# Minibinder design review: Klebsiella HepT-like protein

The target is a HepT-like ribonuclease domain-containing protein from Klebsiella.

Target sequence: NADKNRDLIYGTFMNSFRMLERKLGMLYSSIYNNRVVNKLANEQQINSKKIKVHVPISRMLRDLVSSGIIDPYFGEEISSIIRYRNALVHTTETDPSQKMVDRISIVIEKINGIFREQFPDFINK

Starting minibinder: MEREERIFKTVLALLMALKTEEMANNPKFKRVFKEFIEENRDSIERFSKQMGIDVDLDRVLEKLSQ

This is the structural model for those sequences.
């Protein structure tokens, strides 16, 4: 029925958004922490507890765009999804949309491509 | 999950550092990175599969041995 279908679309989008957020966090961590990691390696130890960074998604995206890892056009695509997620969570006027589930899926695949671009010798698929 | 995510983030940061000539030619860095992978291999593979970011650890270890 309509209510069950709406709940499924909502859940699917939110699960995908969590994945988007985590992947952005991983890209962000790679650029944010590489100097700390170099220092730790020179001191002959790696402590993964020093790698953790909690940053709002909009700040991560801004930094990823400014660093050149995410081009500005793709950054705007991600921003659009963030705005939709915010509207979905904070208002009753925005309905779950299969179109947005499809769009976030495409964005996630583009991010997977960015990982392959950044690490072509080690990330292949 | 938080621990495995931190470990994987560490691997990505180390791979980013490895892209520079300075770190690619630094024996201390390469040894520490190799040891980190060997110590955490199962965690890295599980999280990599979970995230759909397939890091070829054998290729990384091969590079670190050069």
């Amino acid at each position: 029925n309509a209510d069950k279908n709406r709940d499924l679309i909502y859940g699917t989008f939110m699960n995908s958004f969590r994945m988007l957020e985590r992947k952005l966090g991983m890209l962000y961590s790679s650029i944010y922490n590489n100097r700390v990691v170099n220092k730790l390696a020179n001191e002959q130890q790696i402590n993964s507890k020093k790698i953790k960074v909690h940053v709002p998604i909009s700040r991560m995206l801004r930094d990823l765009v400014s660093s050149g890892i995410i081009d500005p056009y793709f950054g705007e695509e991600i921003s659009s999804i963030i705005r939709y997620r915010n509207a979905l969570v904070h208002t009753t006027e925005t309905d779950p949309s299969q179109k947005m589930v499809d769009r976030i899926s495409i964005v996630i695949e583009k991010i997977n491509g960015i990982f392959r671009e950044q690490f072509p010798d080690f990330i292949n698929k | 999950m938080e621990r495995e995510e931190r470990i994987f983030k560490t691997v990505l940061a180390l791979l980013m550092a490895l892209k520079t000539e300075e770190m690619a030619n630094n024996p201390k860095f390469k040894r520490v990175f190799k040891e980190f992978i060997e110590e955490n291999r199962d965690s890295i593979e599980r999280f990599s599969k979970q995230m759909g970011i397939d890091v070829d650890l054998d290729r990384v270890l091969e590079k670190l041995s050069q």

All structures and binding effects described here are computed predictions, not measurements.

## The first helix and target F119 and F122

Trial 1 makes F8L/L15I/I53V in the binder. F8 lies against target M26, L15 against target F119 and F122, and loop residue I53 against target F115 and I123. Predicted binding is much weaker, so the start remains the working design. L8 and I15 keep their partners, but the shorter valine loses target I123, and binder K19 loses a hydrogen bond to target Q118. Side-chain shape probably matters beyond hydrophobicity, though no single change can be blamed.

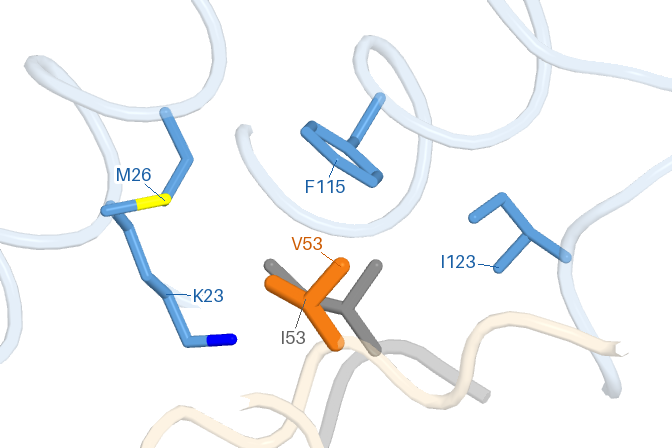
I53V, with the old side chain in gray, the new one in orange, and target residues including F115 and I123 in blue. Here and below, any dashes link polar atoms that lie close in one sampled model; the text counts only contacts that most of the models share.

Trial 2, R6E/R31E, reverses the charges of R6, which touches target S48 and K49, and R31, which grazes target Q44. Predicted affinity is about the same, and neither change is kept. E6 only brushes target I51 and E31 has no lasting partner, suggesting that these arginines contribute little here.

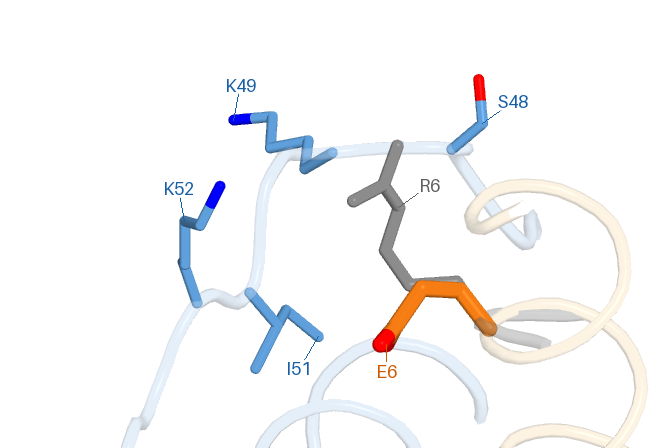
R6E beside target S48, K49, I51 and K52.

Trial 3 is L15D/F29M. L15 meets target F119 and F122, while F29, in the third helix, meets target A41. The pair is expected to hurt and is dropped. M29 adds target V37 and N38, but binder D15, R59 and K63 no longer pack against target F122. A carboxylate is probably costly to bury beside aromatic rings.

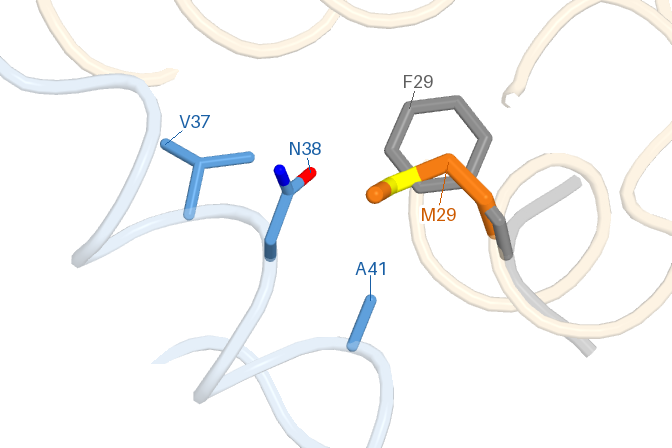
F29M with target V37, N38 and A41.

Trial 4 makes K9E/L14G/M16N in the first helix. K9 touches target M26, S29 and I51; L14, target V37 and I46; and M16, target S30 and F119. Predicted affinity is higher, and this becomes the working design. E9 keeps only target M26, G14 has no stable contact, and N16 meets target I31 and F119. Binder L12 shifts from target M26 to F115 and F119. The helix may sit better against these rings, but the contacts do not clearly explain the gain.

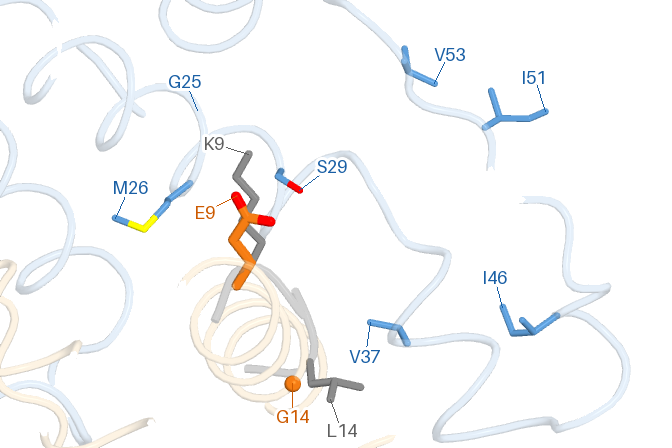
K9E and L14G with target M26, S29, V37, I46 and I51.

## The loop and fourth helix along the target's tail

Trial 5 is E9Q/D54A/R59F. E9 touches target M26, D54 hydrogen-bonds to target N124, and R59 bonds to the backbone of target D121 while resting on target F122. The set is predicted to destabilize the complex and is discarded. Q9 keeps its contact and A54 its backbone bond, but the side-chain hydrogen bonds from positions 54 and 59 vanish, a plausible cause.

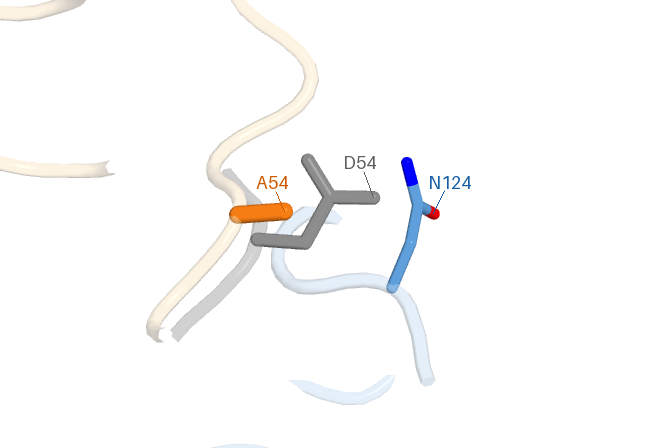
D54A beside target N124.

Trial 6, F8V/K19F/R59L, alters R59 again, along with F8 on target M26 and K19, which hydrogen-bonds to target Q118 and touches target F119. Predicted affinity is far lower, and the working design stands. V8 still reaches target M26, and F19 meets target F119, P120 and F122. Neither F19 nor L59 can supply the old hydrogen bonds, and added nonpolar contact apparently does not compensate.

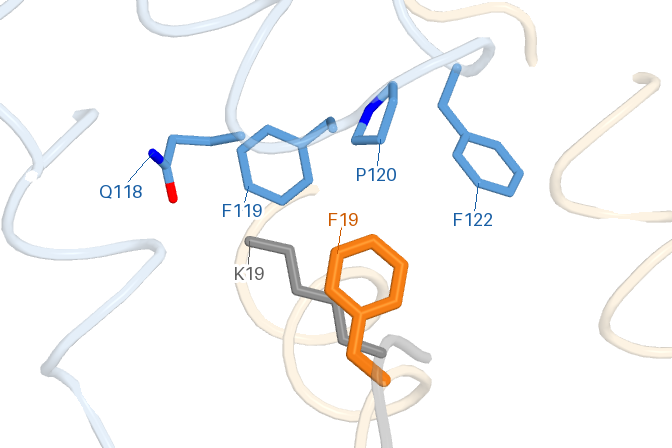
K19F with target Q118, F119, P120 and F122.

Trial 7 makes F8V/V55N, where F8 contacts target M26 and V55 contacts target I123. Predicted binding is weaker, so both are set aside. N55 moves to target F122 and forms a backbone hydrogen bond with target N124, while binder L12, N16 and L18 lose target F115, F119 and F122, respectively. The rearranged aromatic patch may fit less well.

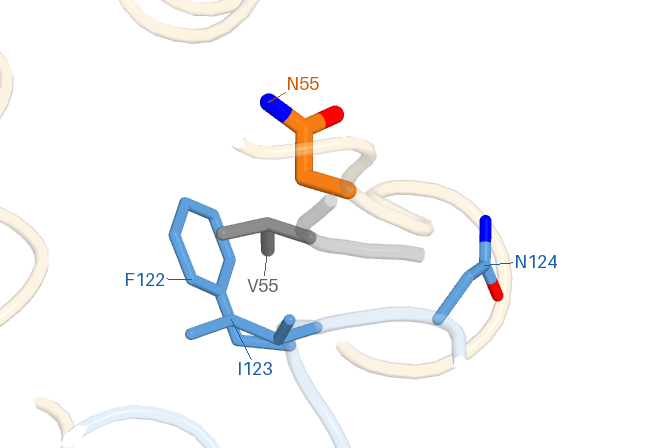
V55N with target F122, I123 and N124.

Trial 8 is L15T/L18G/D56E. Both leucines touch target F122, L15 also touches target F119, and D56 pairs backbone to backbone with target F122. These changes are expected to hurt and are not kept. E56 preserves the backbone bond, but T15 and G18 lose the ring. Other binder residues take up contact with it, seemingly without making up for the leucines.

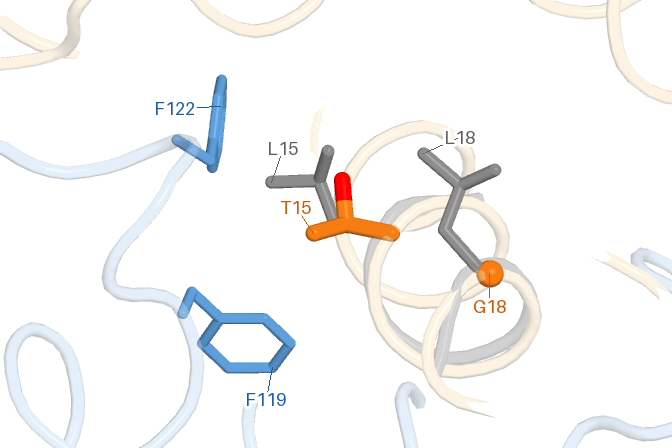
L15T and L18G with target F119 and F122.

## The third helix and the interface edges

Trial 9 makes F29Q/F47L/D56G. F29 rests on target L40 and A41, F47 on target M26, and D56 bonds to the backbone of target F122. Predicted affinity is lower, and the set is dropped. G56 retains the bond, but Q29 only skims target V36 and V37, and L47 only skims target R22 and M26. Lost aromatic packing is a likely cause, and glycine may also loosen the loop.

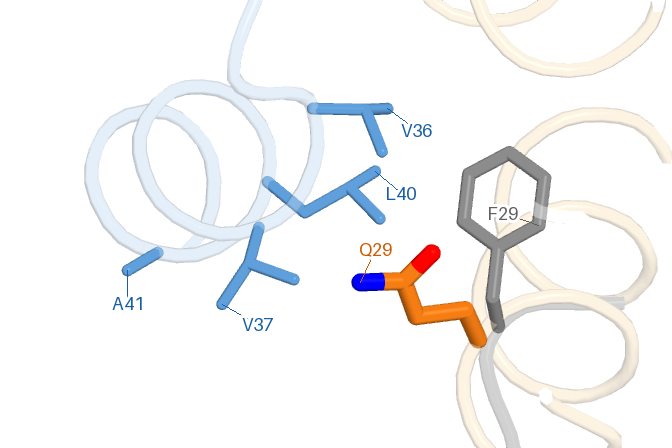
F29Q with target V36, V37, L40 and A41.

In trial 10, E2K/E5Q, E2 starts in faint contact with target K52 and E5 in a salt bridge with target R22. Predicted binding hardly moves, and the working design stays. K2 has no steady partner, while Q5 hydrogen-bonds to target R22, which may be an adequate substitute.

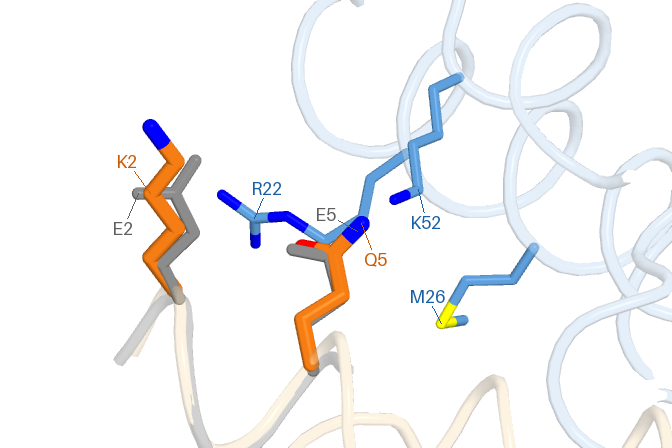
E5Q and E2K with target R22, M26 and K52.

Trial 11 is F29Y/G52D. F29 sits on target L40 and A41, and loop residue G52 grazes target N112 and R116. The pair is expected to be neutral and is not adopted. Y29 keeps the same partners, probably because the ring survives. D52 approaches the like-charged target E109 without an evident net cost.

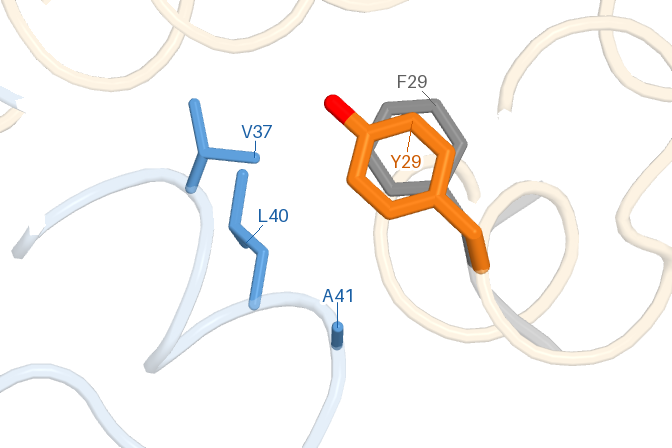
F29Y with target V37, L40 and A41.

## The first helix against target S29 to V36

Trial 12 makes T10V/A13I. T10 touches target V36, and A13 touches target S30 and V36. The pair is predicted to stabilize the complex and joins the working design. V10 adds target I46, I13 adds target S29 and N33, and binder R6 and L12 gain target I51 and M26, respectively. The extra nonpolar surface probably fills spare room, though neither change is tested alone.

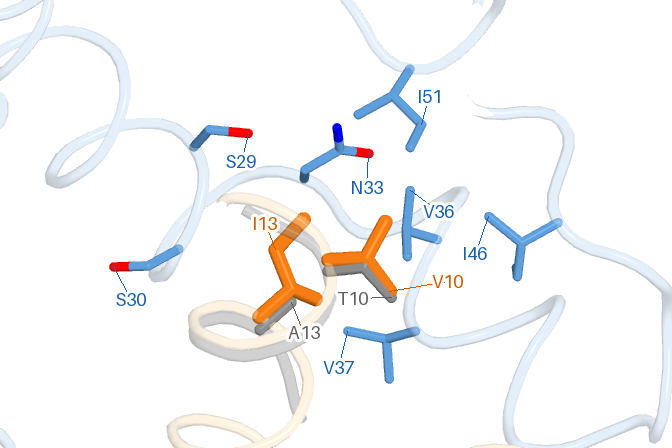
A13I and T10V with target S29, S30, N33, V36 and I46.

Trial 13 is I13S/R31K/M51Y. I13 spans target S29, S30, N33 and V36; R31 forms a salt bridge with target E43; and M51 lies on target M19, R22 and K23. Predicted binding is weaker, and none is kept. S13 reaches only target V36, K31 loses the bridge, and Y51 trades packing against target K23 for a hydrogen bond to target R22. Serine may leave a gap, but the other changes could share the blame.

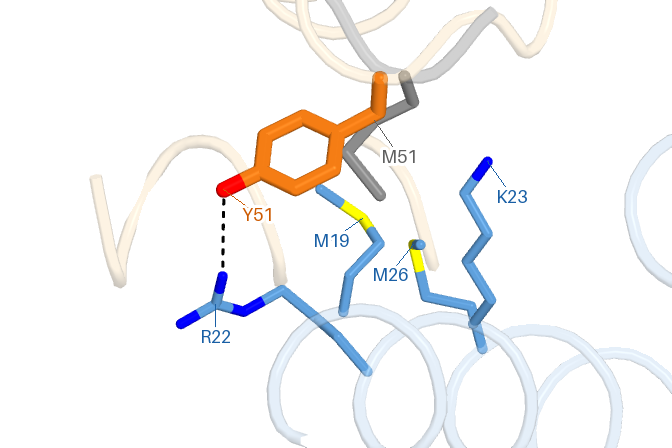
M51Y with target M19, R22, K23 and M26.

Trial 14, M1L/I13L, replaces M1, which just reaches target R22, and I13 in its site between target S29 and V36. Predicted affinity is lower, so the working design is unchanged. L1 has no stable contact, while L13 keeps all of isoleucine's partners. The contacts do not explain the loss, although isoleucine's branching may fit more closely.

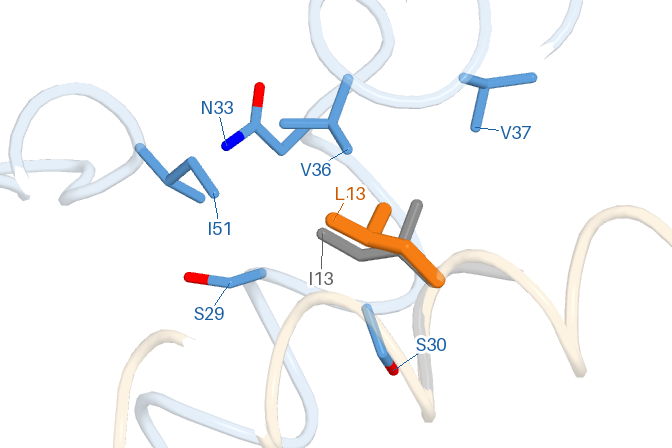
I13L with target S29, S30, N33 and V36.

Trial 15 makes I13M/R59Q, with I13 in that same site and R59 against target D121 and F122. The pair is expected to hurt and is discarded. M13 loses target S30, Q59 loses the hydrogen bond to target D121, and binder D54 loses its side-chain bond to target N124. Either a poorer fit at position 13 or a looser hold on the tail could be responsible.

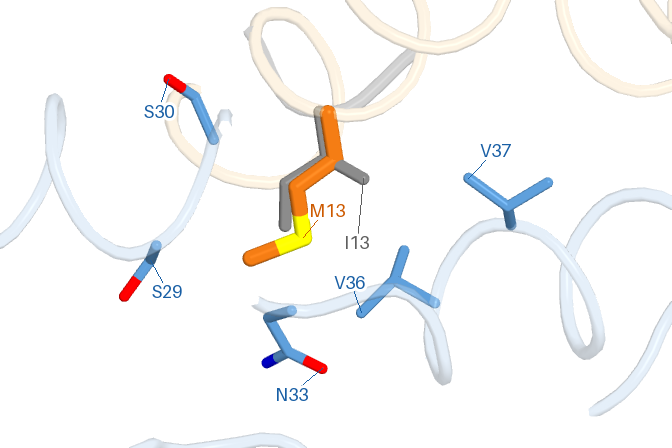
I13M with target S29, S30, N33 and V36.

## The loop and contacts across the helices

Trial 16 is N25K/D56N. N25, in the second helix, has no regular target partner, and D56 bonds to target F122 through its backbone. Predicted affinity is essentially unchanged, and neither is carried forward. K25 stays free and N56 keeps the bond, which probably depends little on the side chain.

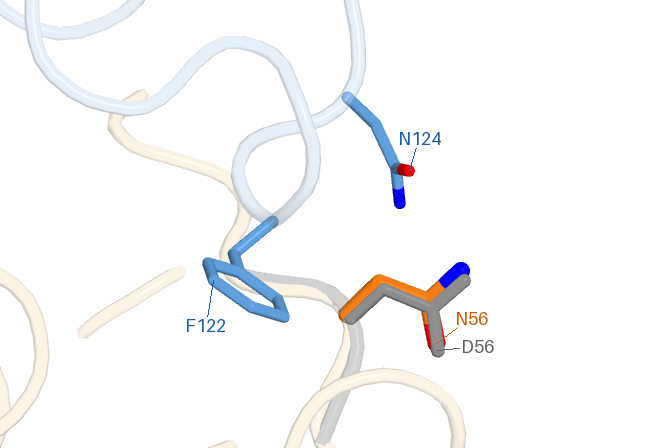
D56N beside target F122 and N124.

Trial 17, G52D/D56N, changes that backbone-bonded D56 together with G52, which lightly touches target N112 and R116. Predicted binding is similar, and the working design stands. The backbone bond persists, D52 again nears target E109, and binder E2 gains a salt bridge with target K52. Both loop positions appear tolerant.

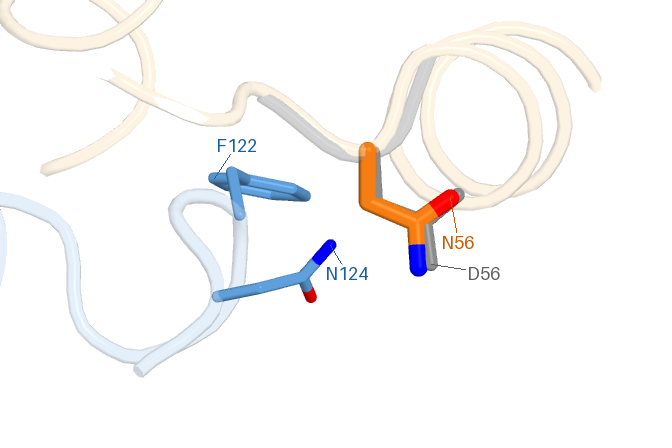
D56N with target F122 and N124.

Trial 18 makes E5V/G52Q. E5 lies on target R22 and M26, forming a salt bridge with the arginine, and G52 grazes target N112 and R116. The pair is expected neither to help nor to hurt and is left out. V5 keeps the packing without the bridge, and Q52 makes only glancing contacts, so the charge at position 5 seems dispensable.

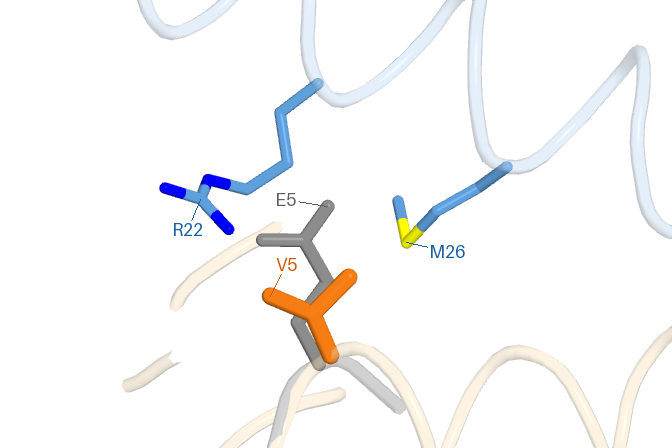
E5V beside target R22 and M26.

Trial 19 is I13T/F29T/I53M. I13 contacts target S29, S30, N33 and V36; F29, target L40; and I53, target F115 and I123. The set is predicted to destabilize the complex and is dropped. T13 loses target S29 and N33, and M53 loses target I123. T29 gains a hydrogen bond to the backbone of target L40, apparently too little to offset the lost packing.

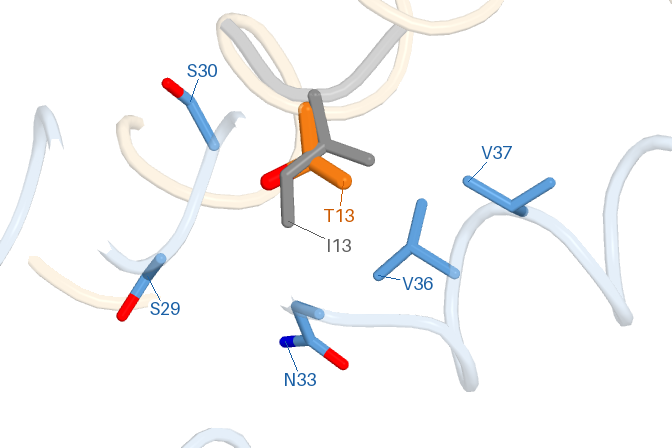
I13T with target S29, S30, N33 and V36.

## What the target wants

The best design comes from trial 12 and carries K9E/T10V/A13I/L14G/M16N. Its predicted binding is much stronger than that of the start.

Final sequence: MEREERIFEVVLIGLNALKTEEMANNPKFKRVFKEFIEENRDSIERFSKQMGIDVDLDRVLEKLSQ

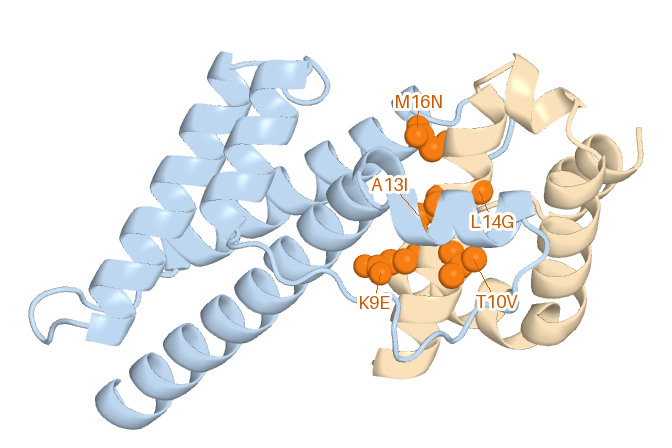
The final complex, with the target in pale blue, the binder in pale orange, and side chains that differ from the start as orange spheres.

The predictions favor closely fitted nonpolar side chains at the core of the interface. Binder L12, L15, L18, I53 and V55 cover the target patch of F115, F119, F122 and I123, while binder F8 and F47 cover target M26. Near target V36, the favored pair is valine at binder position 10 and isoleucine at 13, and every trial replacing that isoleucine lowers predicted affinity. Binder position 29 seems to prefer an aromatic ring against target L40. Binder E9, G14 and N16 are supported only as a group.

Around that core, the predictions favor polar side chains that hydrogen-bond to the target's tail: binder K19 to target Q118, binder D54 to target N124, and binder R59 to the backbone of target D121. Binder positions 2, 5, 25, 52 and 56 appear to allow variation.

Since every trial combines changes, advice on any one position is an inference. Overall, the predictions argue against shrinking or reshaping the core side chains, putting a charge at binder position 15, or exchanging the hydrogen bonds to the tail for more hydrophobic surface.